# Mutating a minibinder against a Chthonomonas calidirosea protein

The target is a predicted transcriptional regulator from Chthonomonas calidirosea, or possibly one domain of it.

Target sequence: MRIGELAKRTGKSVTAIRYYEKIGLLAEPRRTESGYRDFDTDVIERIRFIVRAKELGFSLKEIRVVLALHDRGIAPCDRVSKMIQKKIERLDNRIAQLQARRTALQEGLFLWQNHGRTDASFCSIISHSTLVQTSESNMDRV

Starting minibinder sequence: QHRVEFTLEGAERAARLAARLIADELGKDAVVSADGDTLSITITDRGKEKLADLLARLHRSGELPPFVIDQIADEVLQ

Predicted complex (target, then binder):
């Protein structure tokens, strides 16, 4: 099928489909004698999988692993299960970090409300927080 | 012409770098700004084609975190 029909059937733009080809998520399609891209119908399900996996928060690297297993005729269920377990663990760790940050801010605000209002300086509210114990950088968070 | 605005949560440095790289590559085909971790992009159809090429190269070079590249592609190329 032509790229325009593939776009209609998948709900992706032509540019997005070409991007997936450029980054290796789609096999390079055959060309017609006139030079147009000619896609097999099984590409529809491949694109739908990519879209659903991205919605669930899978990275491009993780999607490549699953697609490579599928292309070799290997059922990816065990690998996908392990990927999901790792994502849950990372989310649990992030939730714990955010809760610790919230608690440290609450403690700092409490101390500021009871001591900082009688102090000429507000600079100590962050310094007395328990949030800063490790080398964490917001600039490196993605 | 299309305008999108989205947040690259927690990635302020990456948002600024992405805005610079897109502006340098696309020139007049896009207007890009970063405010904190929020990207605003106004882009032409020709600009989307140039953007697809740039994002593909950035995956290979590693200049931006992959999740940033992926989110820009998802929001802008759709």

Every structure and binding effect described here comes from computation, not from measurement.

## Mutant 1: L55->E

The binder's L55, on helix 2, rests against target Y19. L55->E is evaluated for its effect on binding, and the predicted call is strongly unfavorable.

The mutant cannot be placed on the target with confidence. A likely reason is that glutamate brings a charge, which is costly to shield from water, to a spot where leucine offers the tyrosine ring a nonpolar surface. The starting design remains the incumbent, the best design so far and the base for the next mutation.

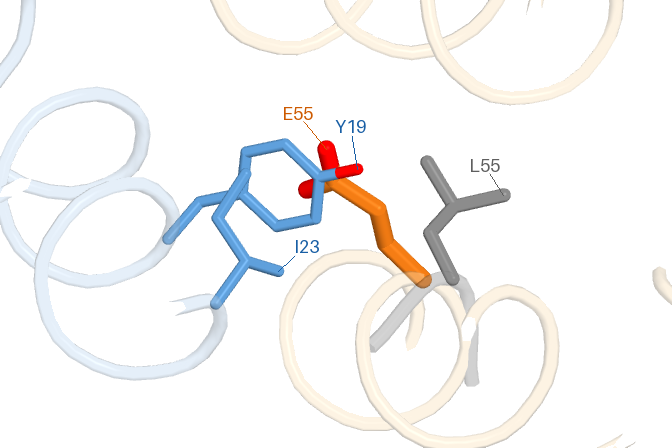
L55->E laid onto the earlier design's pose, with the old side chain in gray, the new one in orange, and target Y19 and I23 in blue. Only one of the repeated predictions is pictured each time, with dashes for its possible hydrogen bonds; the text counts only contacts that most of the models share.

## Mutant 2: L77->T

On helix 3, binder L77 touches target A16 and Y19 and makes a backbone hydrogen bond to S13. Predicted affinity after L77->T is greatly reduced.

No reliable bound arrangement emerges. Threonine is shorter and more polar than leucine, so it probably cannot cover the same nonpolar patch. The incumbent keeps L77.

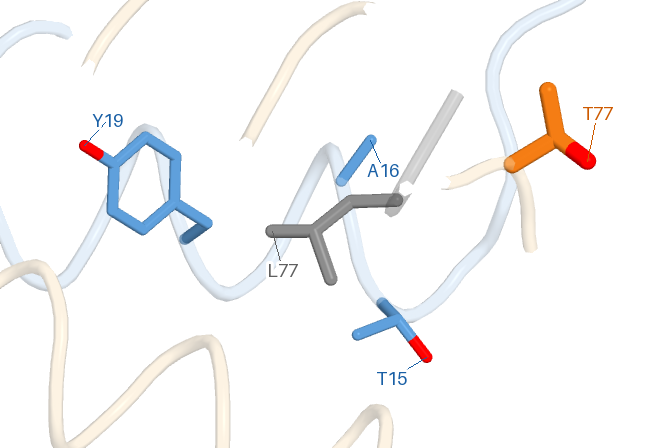
L77->T superimposed on the earlier design's pose, with target T15, A16 and Y19.

## Mutant 3: E9->P

Binder E9 lies in a loop and has no lasting contact with the target. With E9->P in place, the target is predicted to be engaged about as well as by the incumbent.

Proline finds no consistent partner either. The loop seems to tolerate losing a charge and gaining rigidity, but the mutation is not carried forward.

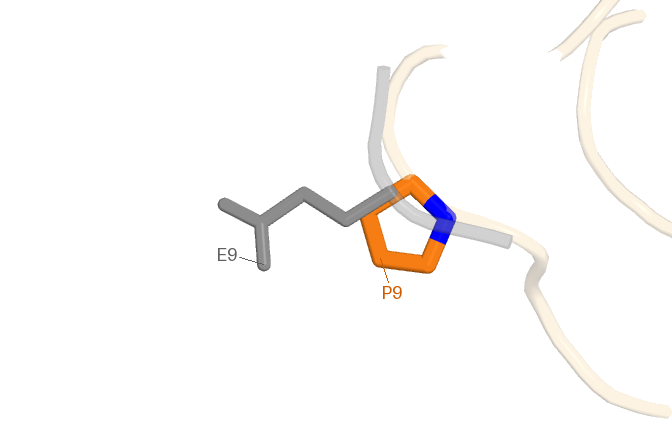
E9->P, with no target residue near enough to be drawn.

## Mutant 4: H59->F

H59, on the binder's helix 2, hydrogen-bonds to target Y19 and leans on L60. Should H59->F be adopted, the target is expected to be held far more tightly.

Phenylalanine gives up the bond to Y19 but nestles against target I23, L60, K61 and R64, with a backbone hydrogen bond to K61. Lysine and arginine have nonpolar stems beneath their charged tips, so this patch plausibly suits a hydrophobic ring better than a polar one. This mutant becomes the incumbent.

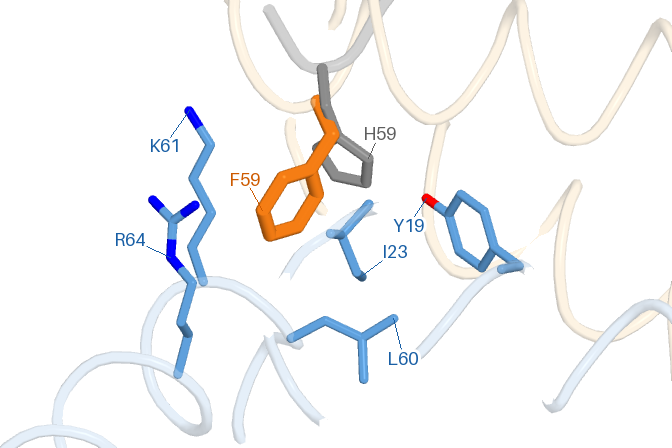
H59->F among target Y19, I23, L60, K61 and R64.

## Mutant 5: A56->P

In the incumbent, A56 on helix 2 sits against target K22. When it comes to A56->P, modelled binding gets much worse.

Proline touches target Y19, K22 and I23, and salt bridges appear from binder D53 to target R18 and from binder D70 to target K54. However, binder A52 loses target Y19, while binder F59 loses target I23 and its backbone bond to K61. Proline lacks the amide hydrogen a helix relies on and probably distorts helix 2, a cost that added contacts need not repay. A56 stays.

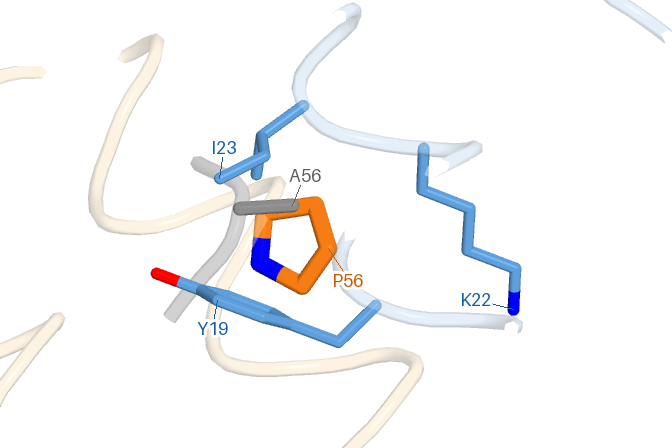
A56->P beside target Y19, K22 and I23.

## Mutant 6: F59->N

Binder F59 lies against target I23, L60, K61 and R64. A look at F59->N yields the prediction that it sharply reduces binding.

Asparagine only grazes target I23 and R64. It appears too small and polar to replace the broad face of the ring, and the incumbent is retained.

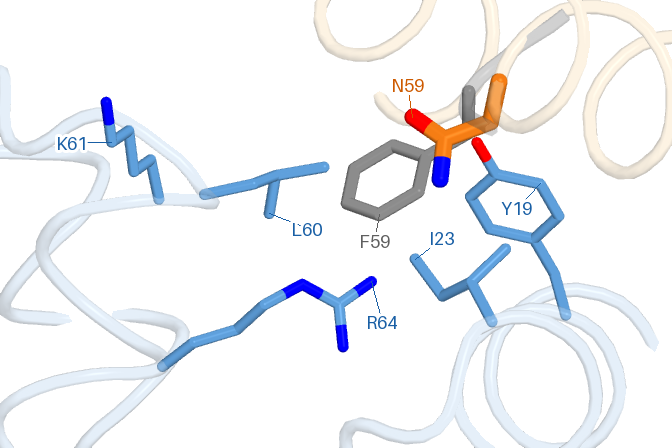
F59->N with target Y19, I23, L60, K61 and R64.

## Mutant 7: F59->Y

This mutation adds a hydroxyl to the binder ring that meets target I23, L60, K61 and R64. F59->Y is assessed for its effect on binding, and the computed call is unfavorable.

Tyrosine keeps the contact with target L60 and hydrogen-bonds to R64, but no longer rests on I23 or K61. Accommodating the hydroxyl may draw the ring out of its nonpolar seat. The mutation is dropped.

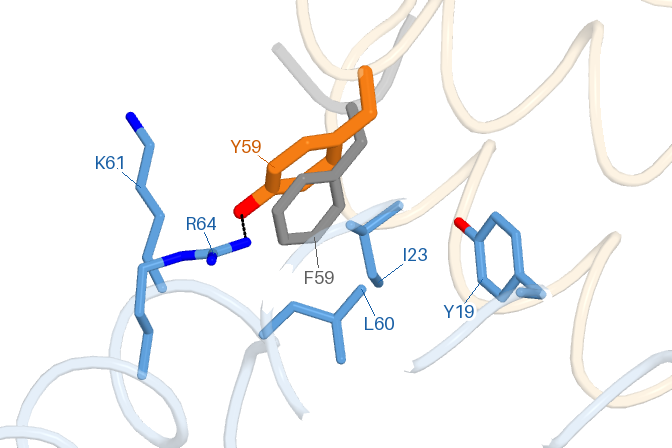
F59->Y near target Y19, I23, L60, K61 and R64.

## Mutant 8: F59->W

Here a larger ring replaces binder F59, which spans target I23, L60, K61 and R64. Computed affinity after F59->W is much reduced.

Tryptophan reaches target I23, L60 and K61 but not R64. Elsewhere, binder D70 gains a salt bridge to target K54, and binder A52 loses touch with target Y19. These changes suggest that the extra bulk alters how helix 2 sits. The incumbent keeps F59.

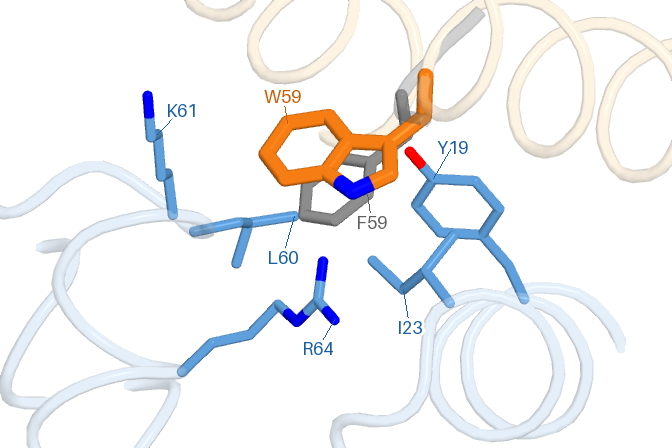
F59->W alongside target Y19, I23, L60, K61 and R64.

## Mutant 9: A56->N

Binder A56 meets target K22 with only a methyl group for a side chain. With A56->N in place, modelled engagement of the target is far worse than the incumbent's.

Asparagine contacts both K22 and I23 on the target, so lost contacts do not explain the result. Like proline, it is larger than alanine and less suited to a helix, and either property could matter. Alanine is retained.

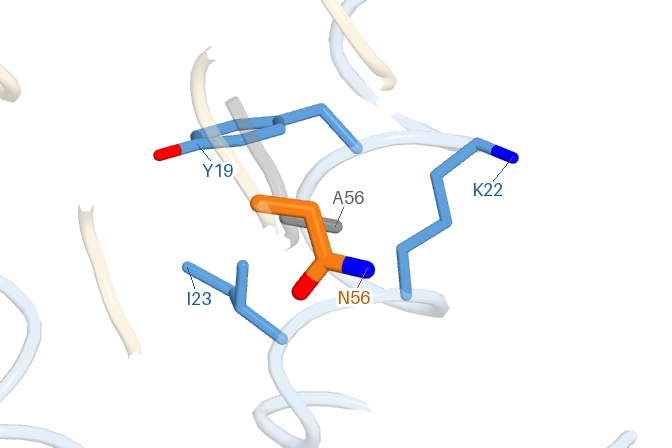
A56->N next to target Y19, K22 and I23.

## Mutant 10: A52->N

One turn earlier on helix 2, binder A52 touches target Y19. Should A52->N be adopted, the target is predicted to be held much more weakly.

Asparagine still meets target Y19, adds K22 and hydrogen-bonds to the backbone of T15. These contacts do not account for the decline. Stripping water from the amide, or weakening the helix, may cost more than the new bond returns. The incumbent stands.

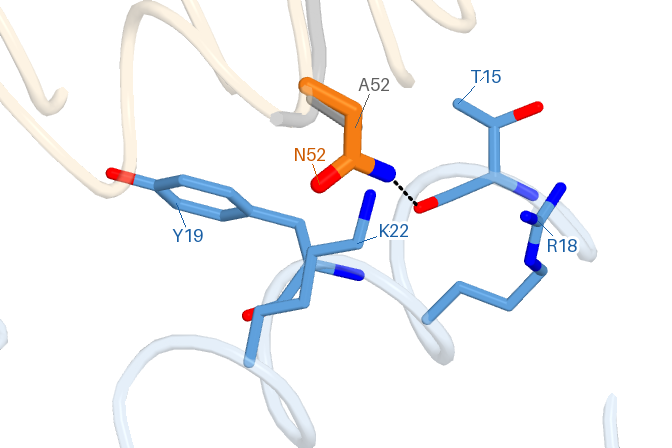
A52->N with target T15, R18, Y19 and K22.

## Mutant 11: L55->V

This mutation shortens binder L55, a partner of target Y19, while keeping it nonpolar. In the case of L55->V, predicted binding gets far worse.

Valine still touches target Y19, but binder A52 no longer does, and binder F59 loses its backbone bond to target K61. Taken with the glutamate result, this suggests that the position needs leucine's reach and shape as well as its hydrophobicity. L55 stays.

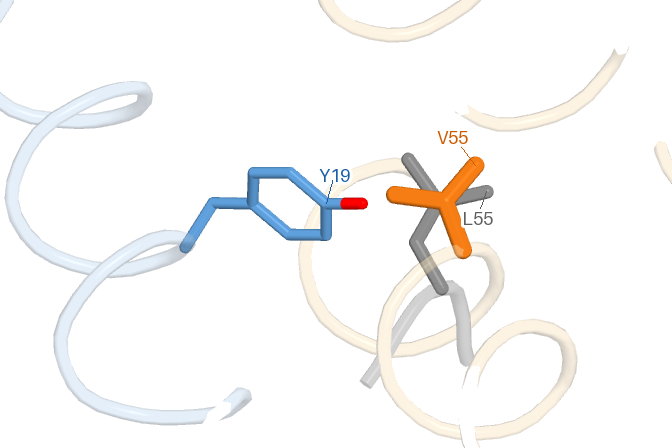
L55->V against target Y19.

## Mutant 12: L77->W

In the incumbent, L77 covers target T15, A16 and Y19 and has a backbone hydrogen bond to S13. For L77->W, the predicted call is that it greatly reduces binding.

The binder shifts on the target. Tryptophan meets target T15 and Y19 but loses A16 and the bond to S13. Binder Q78 also loses its backbone bond to S13, and binder A52 parts from Y19. The double ring is probably too bulky for the original seating, and it is not kept.

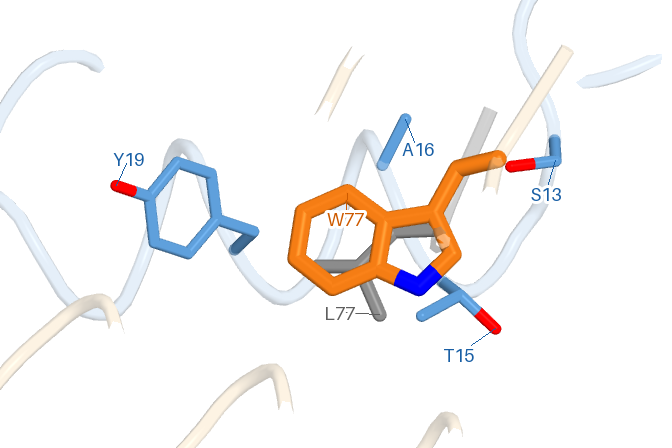
L77->W beside target S13, T15, A16 and Y19.

## Mutant 13: L77->A

Alanine removes most of the binder side chain that lies across target T15, A16 and Y19. L77->A is evaluated, and the computed effect on binding is strongly unfavorable.

As with threonine, the prediction settles on no dependable complex. Alanine is nonpolar and favors helices, so the shortcoming the two share is most likely their small size. The incumbent is unchanged.

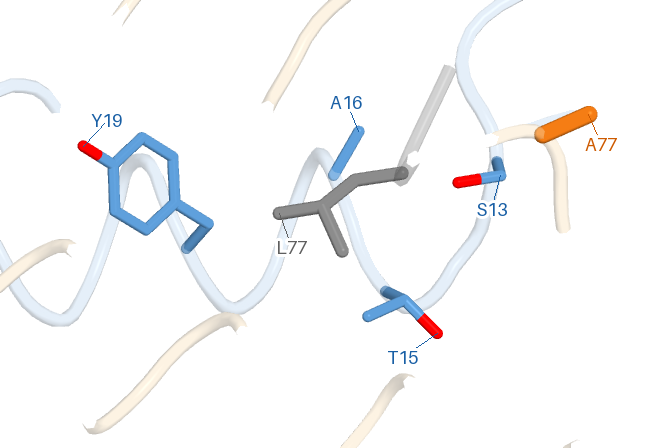
L77->A overlaid on the earlier design's pose, with target S13, T15, A16 and Y19.

## Mutant 14: R60->E

Binder R60, on helix 2, makes only glancing contact with target K22. Predicted affinity after R60->E is improved.

Glutamate forms a salt bridge with target R64. With target K22, K61 and R64 in the neighborhood, reversing the charge plausibly turns repulsion into attraction. This mutant becomes the incumbent, carrying H59->F/R60->E.

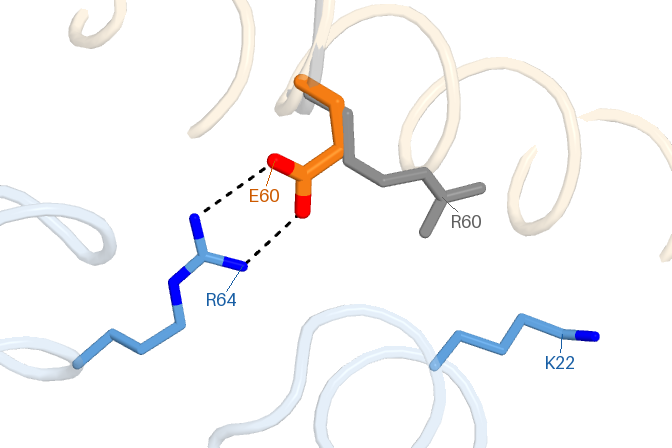
R60->E with target K22 and R64.

## Mutant 15: E9->P

In the new incumbent, loop residue E9 still has no stable partner on the target. With E9->P in place, the target is expected to be engaged about as well as by the incumbent.

Proline merely brushes target R141. A neutral result in both backgrounds suggests that this position contributes little to the interface. E9 is left as it is.

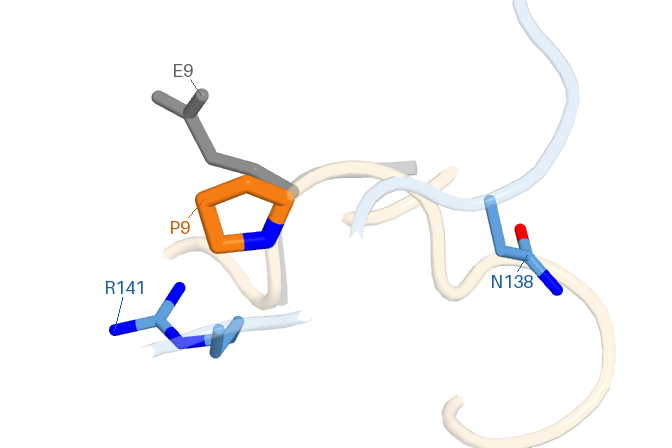
E9->P near target N138 and R141.

## Mutant 16: L77->F

Binder L77 rests on target T15, A16 and Y19, with a backbone bond to S13. Should L77->F be adopted, the target is predicted to be held about equally tightly.

Phenylalanine preserves all of these contacts, while binder A52 trades target Y19 for K22. A single ring seems large enough to cover the patch without displacing the binder as tryptophan does. With no clear gain, the incumbent keeps leucine.

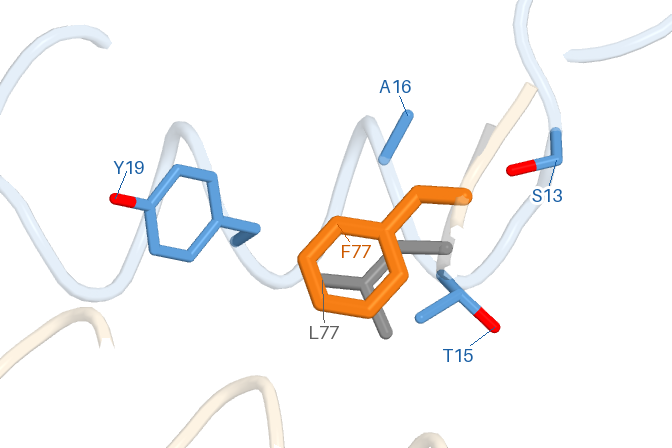
L77->F alongside target S13, T15, A16 and Y19.

## Mutant 17: D70->E

On helix 3, binder D70 touches target L60 and hydrogen-bonds to its backbone. When it comes to D70->E, computed binding gets worse.

Glutamate keeps both interactions and also reaches target S59, but binder A52 loses target Y19. Since the charge is the same, the added length is the likely cause: it may nudge the binder or be more costly to hold still. D70 stays.

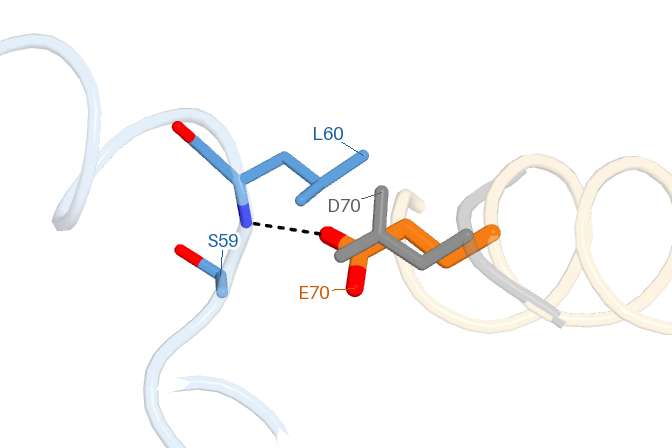
D70->E next to target S59 and L60.

## Mutant 18: F59->L

Binder F59 contacts target I23, L60, K61 and R64 and has a backbone bond to K61. A look at F59->L gives a prediction of reduced binding.

Leucine retains only target I23 and L60. Binder E60 loses its salt bridge to target R64, and binder D70 leaves target L60 for a salt bridge with K54. Binder D74 settles against target K54, and binder Q78 gains a backbone bond to target K12, apparently without making up the loss. Leucine is suitably nonpolar but seems to lack the ring's breadth, so the incumbent stands.

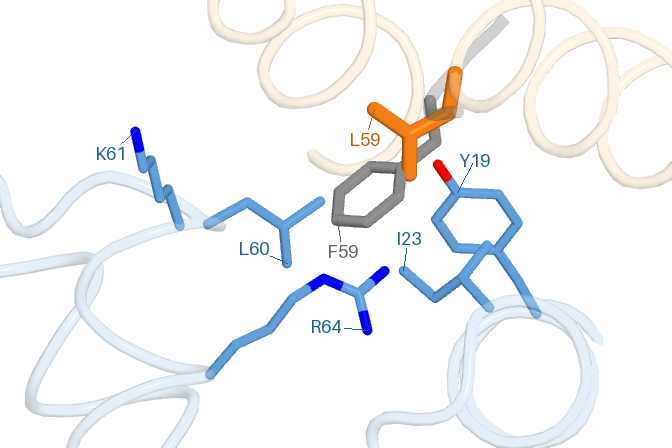
F59->L among target Y19, I23, L60, K61 and R64.

## The resulting design: H59->F/R60->E

The best design overall carries H59->F/R60->E. It is predicted to bind far better than the starting design, and its interface is modelled with confidence.

Final sequence: QHRVEFTLEGAERAARLAARLIADELGKDAVVSADGDTLSITITDRGKEKLADLLARLFESGELPPFVIDQIADEVLQ

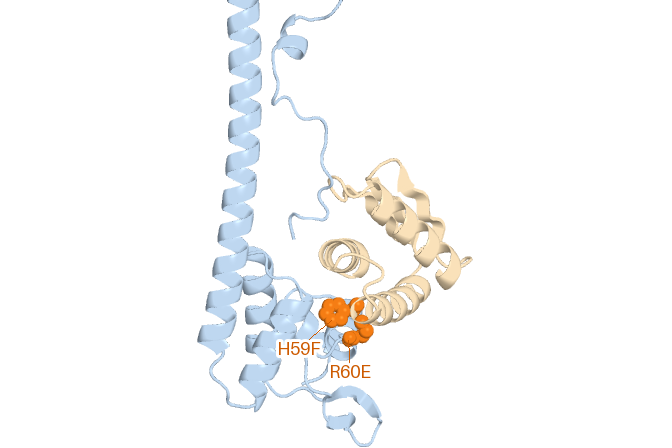
The whole final complex, with the target in pale blue, the binder in pale orange, and the side chains changed by H59->F/R60->E as orange spheres.

## What this target wants from a binder

The predictions favor a nonpolar core on binder helices 2 and 3, where A52, L55, A73 and L77 gather around target Y19. Binder position 55 prefers leucine to a shorter or charged residue. Position 77 accepts leucine or phenylalanine, but neither small side chains nor tryptophan. At positions 52 and 56, alanine fares much better than asparagine, and proline is also one to avoid at 56.

For the patch formed by target I23, L60, K61 and R64, the predictions favor phenylalanine at binder position 59. Every smaller, larger or more polar alternative tried does worse.

Around this core, the modelled complex pairs acidic binder residues with basic target ones: E49 with R18, D53 with K22, E60 with R64, and D74 with K54. Of these, only E60 is tested by a mutation. At binder position 70, aspartate is preferred to glutamate beside the backbone of target L60, while loop position 9 appears indifferent to proline.

Overall, the predictions favor close nonpolar fit and complementary charge over extra hydrogen bonds gained by placing polar groups in the core.